The starting design is a 74-residue minibinder that lays four strands and their connecting loops against the bacterial [ribosomal protein bS18]-alanine N-acetyltransferase. All structures and binding outcomes described here are computed, not measured.

Target sequence: MIIRKAALNDLELIYEMEKRIFNDSWTKEAIEDELKRKRHSLNLIAEVNGIIIGYFFAHLVEGEAHILNIAIDIPFQHQGRGNQFLDQILENYLQYADVYLEVKRSNFPAINLYLNFGFEEIDIRNEYYSDGEDAVIMVKKVKTHGLVSSKR

Starting binder sequence: GPLRKVVRFYEFKTLDDALEKARALLEKYGAEYEVIPEEGYVYAGNVRLYWYYDPRAGKWVLFLRVIIPEDADD

On the binder's first strand, Phe9 rests against target Tyr100 and Ile137, while Glu11 pairs with target Arg125. The second strand meets target Val61 and Glu62, and binder Tyr50, Tyr52 and Phe63, from the third and fourth strands, gather around target His66. Binder Arg56 reaches from a loop to target Glu18 and Asp24. Each candidate is built on and compared with the incumbent, the best design up to that point.

## Candidate 1: F63I

The F63I mutation leaves predicted binding essentially unchanged. Binder Phe63, on the fourth strand, lies against target Glu64, His66 and Tyr100, whereas isoleucine only grazes His66. The aromatic ring therefore seems to contribute little on balance. The starting design remains the incumbent.

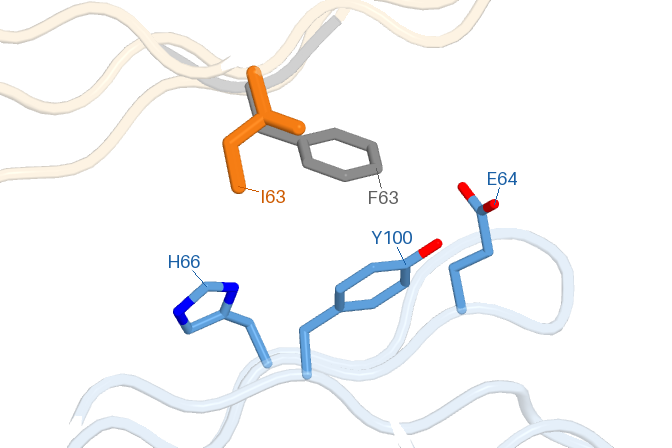
F63I beside target Glu64, His66 and Tyr100, with the old side chain in gray, the new one in orange and target residues in blue. Only one of the repeated predictions is pictured each time, with dashes for its possible hydrogen bonds; the discussion ignores those that don't recur across predictions.

## Candidate 2: R56N

R56N reduces predicted binding and is not kept. The binder's loop arginine forms salt bridges with target Glu18 and Asp24, lies against Phe22, Trp26 and Tyr129, and hydrogen-bonds to Asn69 and the Asp24 backbone. Asparagine retains only the contact with target Tyr129 and the main-chain bonds to Ser130. It probably lacks both the reach and the charge for this acidic, aromatic pocket.

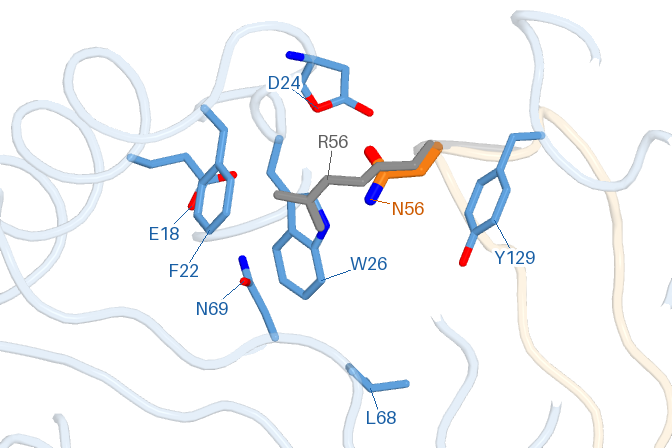
R56N among target Glu18, Phe22, Asp24, Trp26, Asn69 and Tyr129.

## Candidate 3: P55W

With P55W, predicted binding is about the same. Tryptophan at this binder loop position meets target Trp26 and Ala30, just as proline does. Nearby, binder Ala57 and Lys59 gain contact with target Tyr129 and Tyr128, respectively, but without evident benefit, so proline stays.

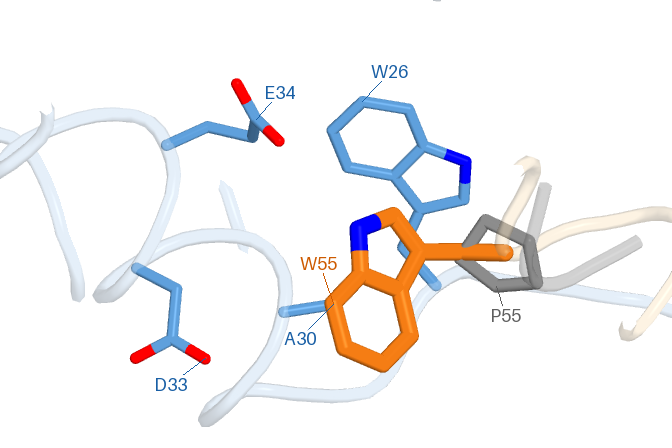
P55W near target Trp26, Ala30, Asp33 and Glu34.

## Candidate 4: F63K

Predicted binding improves with F63K. Like phenylalanine, the binder's lysine lies along target His66 and Tyr100, but it also forms a salt bridge with Glu64 and a hydrogen bond to His66. A flexible chain with a positive tip appears to suit this partly polar patch better than a purely hydrophobic group. This candidate becomes the incumbent.

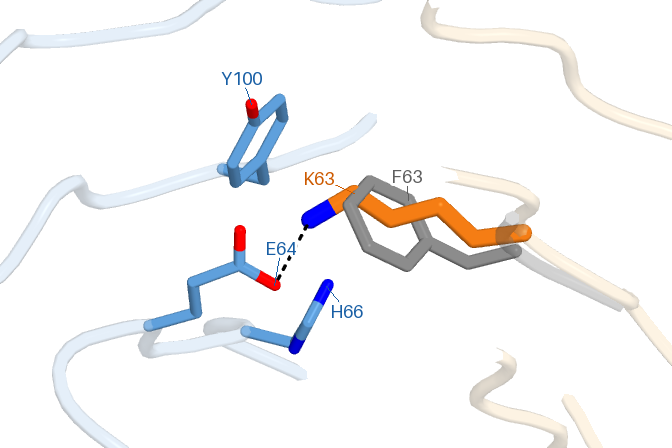
F63K with target Glu64, His66 and Tyr100.

## Candidate 5: F9D

F9D gives reduced predicted binding. On the binder's first strand, Phe9 contacts target Tyr100 and Ile137 and makes a backbone hydrogen bond to Arg125. Aspartate only brushes Arg125 and Ile137, and binder Lys63 loses its salt bridge with target Glu64. A small, charged group is probably poor cover for this hydrophobic surface, and the mutation is dropped.

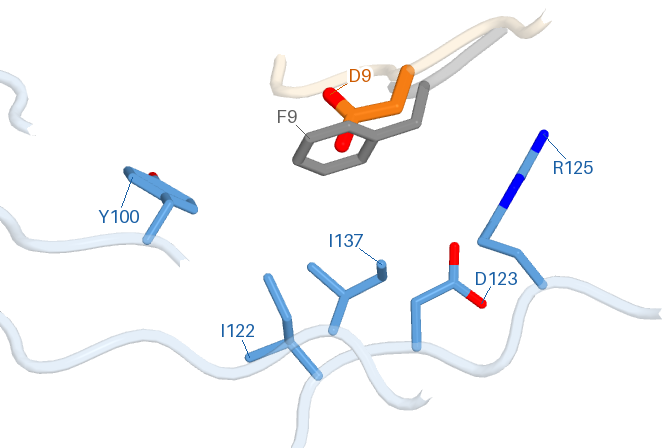
F9D facing target Tyr100, Ile122, Arg125 and Ile137.

## Candidate 6: Y52R

Y52R improves predicted binding. Binder Tyr52, on the third strand, touches target Leu68 and hydrogen-bonds to Glu102. Arginine keeps the Leu68 contact, adds target His59 and forms a salt bridge with Glu102, a charge pairing that plausibly explains the gain. Binder Phe9 also settles against target Ile122 and Arg125, and binder Tyr43 bonds to the backbone of target Val61. The incumbent now carries F63K and Y52R.

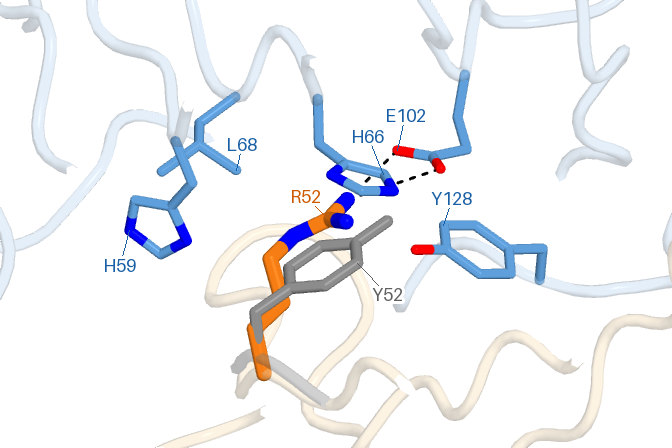
Y52R near target His59, Leu68 and Glu102.

## Candidate 7: D54A

Predicted binding is effectively unchanged by D54A. Binder Asp54, on the third strand, hydrogen-bonds to target Tyr128 but sits near the like charge of Glu102. Alanine removes that charge and keeps only a faint contact with Tyr128, while binder Lys63 loses its bond to target His66. Relief of repulsion may offset these losses. The incumbent stands.

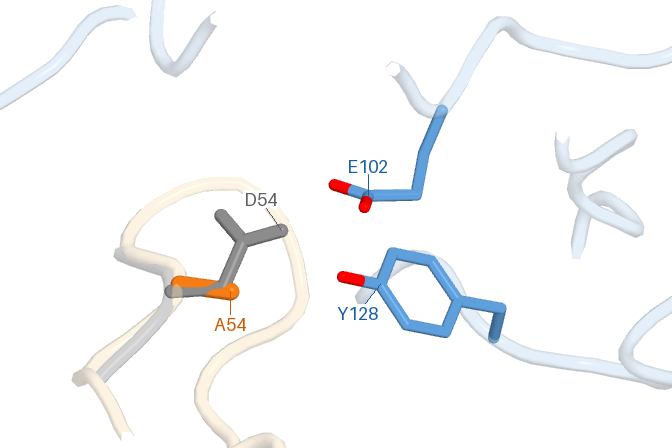
D54A beside target Glu102 and Tyr128.

## Candidate 8: G58E

G58E makes no appreciable difference to predicted binding and is not adopted. Glycine at the start of the binder's fourth strand scarcely reaches target Ser130. Glutamate makes fuller contact, but the backbone of binder Ala57 loses its hydrogen bond to the same serine, so the effects may cancel.

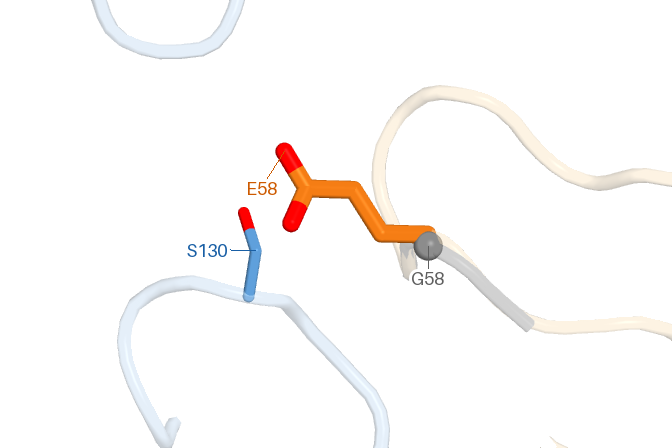
G58E next to target Ser130.

## Candidate 9: E11W, R56W and V61L

Together, E11W, R56W and V61L reduce predicted binding. Binder Trp11 lies against target Arg125, Tyr128 and Ile137 but lacks glutamate's salt bridge to Arg125. Binder Trp56 keeps the aromatic contacts in its pocket but gives up the salt bridges to target Glu18 and Asp24. On the fourth strand, binder Leu61 meets target Tyr128 more loosely than valine does. Lost charge pairing is a likely cause, although no single mutation can be blamed, and none is kept.

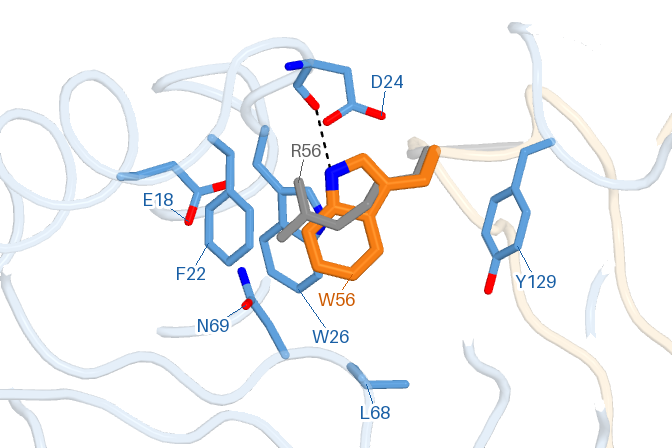
R56W among target Glu18, Phe22, Asp24, Trp26 and Tyr129.

## Candidate 10: E11D

After E11D, predicted binding holds steady. The shorter acid on the binder's first strand preserves the salt bridge with target Arg125 and the contact with Tyr128, suggesting that either length serves. Binder Phe9 and Arg56 lose their packing against target Arg125 and Trp26, respectively, at no clear cost. The incumbent keeps its glutamate.

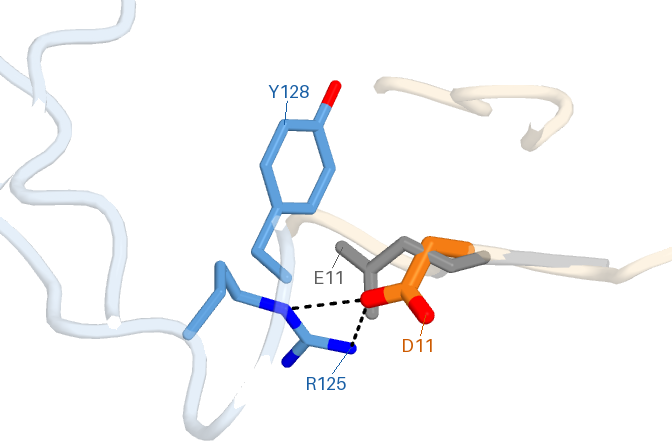
E11D with target Arg125 and Tyr128.

## Candidate 11: Y43W, Y50T and A57H

Predicted binding is greatly reduced by the combination of Y43W, Y50T and A57H. On the second strand, binder Trp43 still meets target Glu62 but loses Val61. Binder Tyr50 contacts target His59 and His66, whereas threonine finds no lasting partner. In the loop, binder His57 adds contact with target Tyr129 but loses the backbone bond to Ser130, and binder Glu39 no longer pairs with target Arg39. Weakening at several sites probably adds up, though the shares cannot be separated. The set is discarded.

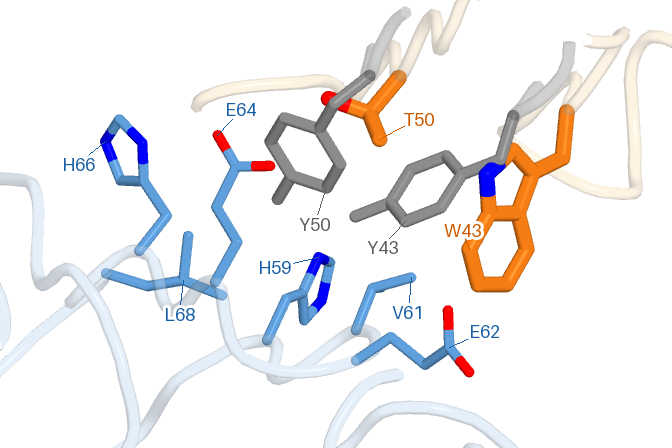
Y43W and Y50T opposite target His59, Val61, Glu62 and His66.

## Candidate 12: F9E, Y43I and R56H

Combining F9E, Y43I and R56H sharply reduces predicted binding. Binder Glu9 loses contact with target Tyr100 and Ile122 and brings a negative charge near Glu102. Binder Ile43 loses target Val61, and binder His56 hydrogen-bonds to target Glu18 and Trp26 but makes neither of arginine's salt bridges. Binder Lys63 also turns from target Glu64, His66 and Tyr100 to pair with Glu102. Any of these changes could contribute, and the incumbent is retained.

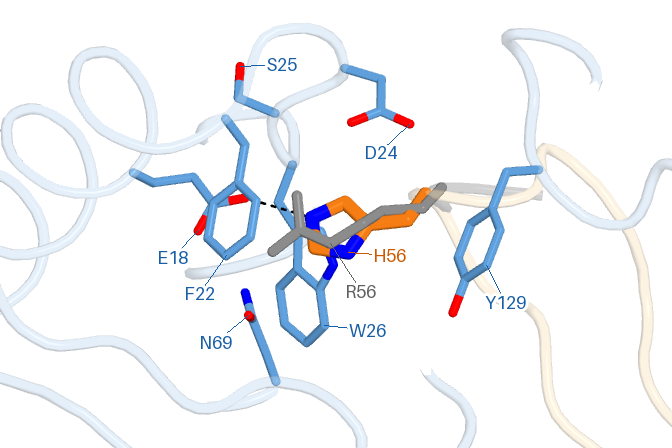
R56H among target Glu18, Phe22, Asp24, Ser25, Trp26 and Tyr129.

## Candidate 13: F9V

F9V reduces predicted binding and is set aside. The binder's valine keeps its contact and backbone bond with target Arg125 but does not reach Tyr100, Ile122 or Ile137. Binder Tyr43 also loses target Val61, and binder Lys5 comes near the like charge of target Lys141. Hydrophobic character alone appears insufficient at position 9 without the breadth of the ring.

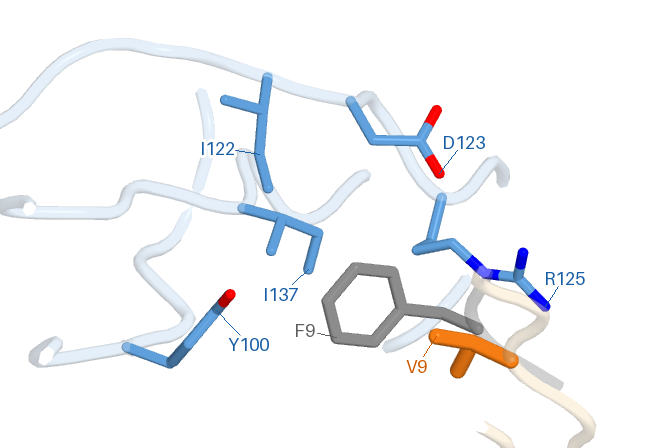
F9V facing target Tyr100, Ile122, Arg125 and Ile137.

## Candidate 14: Y50G

With Y50G, predicted binding is reduced. Binder Tyr50 hydrogen-bonds to target His59 and rests against both His59 and His66, while glycine makes no stable contact. A new bond from binder Arg52 to target His66 evidently does not compensate. Glycine may also loosen the third strand, and tyrosine stays.

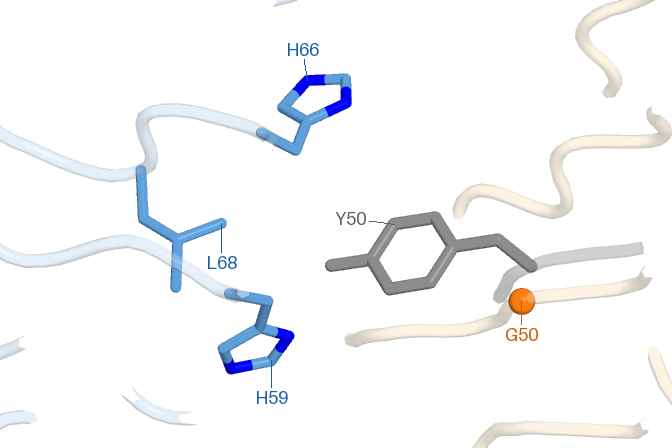
Y50G near target His59, His66 and Leu68.

## Candidate 15: Y50R

The Y50R candidate shows reduced predicted binding. The binder's arginine keeps the hydrogen bond to target His59, but loses the ring's close fit against His59 and His66 and sits near positively charged target Arg37. The salt bridge from binder Glu39 to target Arg39 also disappears. The hydrogen bond alone seems not to replace tyrosine, so the incumbent stands.

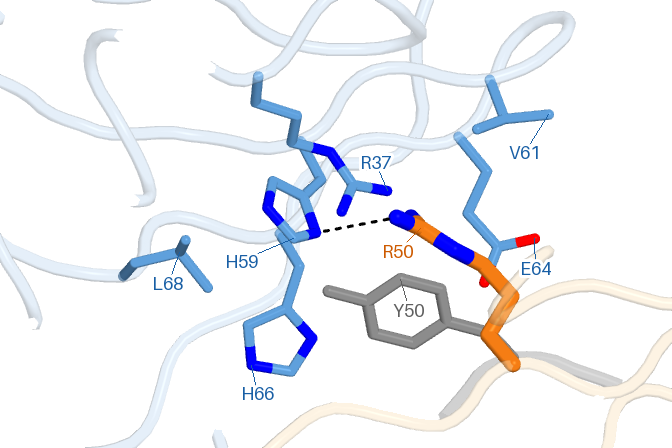
Y50R near target Arg37, His59 and His66.

## Candidate 16: Y33G, R48L and D54A

Predicted binding is improved when Y33G, R48L and D54A are combined. On the third strand, binder Leu48 trades arginine's hydrogen bond to the target Glu62 backbone for close contact with Glu62 and Glu64. Binder Arg65 now bonds to that backbone, and binder Tyr41 and Tyr50 gain contact with target Glu62 and Val61, respectively. Against this, binder Tyr43 loses target Val61, and binder Lys63 loses its bond to target His66.

Binder Ala54 again removes a like charge near target Glu102 at the cost of the bond to Tyr128. Binder loop position 33 has no persistent target contact before or after, so contacts cannot explain any effect it has. Because D54A alone is neutral, the gain probably involves at least one of the other mutations, but neither is isolated. All three are carried forward.

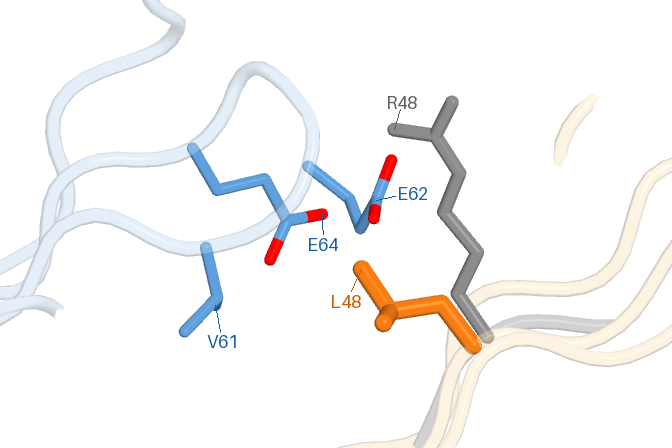
R48L beside target Val61, Glu62 and Glu64.

## The resulting design and the target's preferences

The best design overall is candidate 16, which carries Y33G, R48L, Y52R, D54A and F63K. Its predicted binding is greatly improved over the start, and its interface is modelled with confidence.

Final binder sequence: GPLRKVVRFYEFKTLDDALEKARALLEKYGAEGEVIPEEGYVYAGNVLLYWRYAPRAGKWVLKLRVIIPEDADD

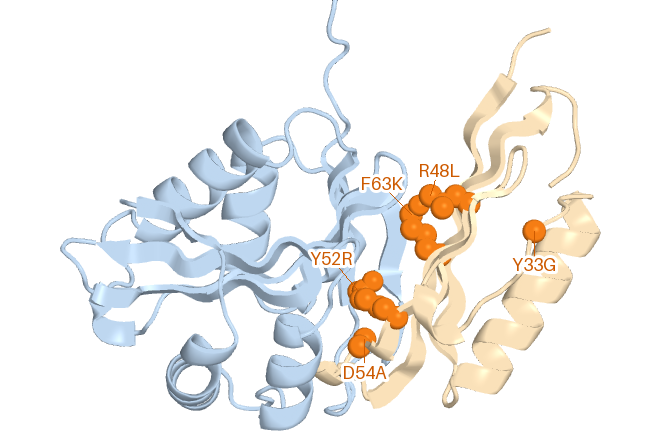
The whole final complex, with the target in pale blue, the binder in pale orange and side chains that differ from the start as orange spheres.

The predictions favor three anchors on the binder. Position 9 calls for a broad hydrophobic ring over target Tyr100, Ile122 and Ile137. Position 50 does best with tyrosine against target His59 and His66. Position 56 suits arginine, which reaches target Glu18 and Asp24 while lying among aromatic side chains.

Around these anchors, the predictions favor complementary charges: binder Arg52 for target Glu102, binder Lys63 for target Glu64, and either acid at binder position 11 for target Arg125. Binder Gly33, Leu48 and Ala54 are supported only as a set, and the larger side chains tried at positions 55 and 58 add nothing clear. For predicted binding, the changes to avoid are small or acidic residues at binder position 9, loss of the ring at 50 and loss of the long, positive side chain at 56.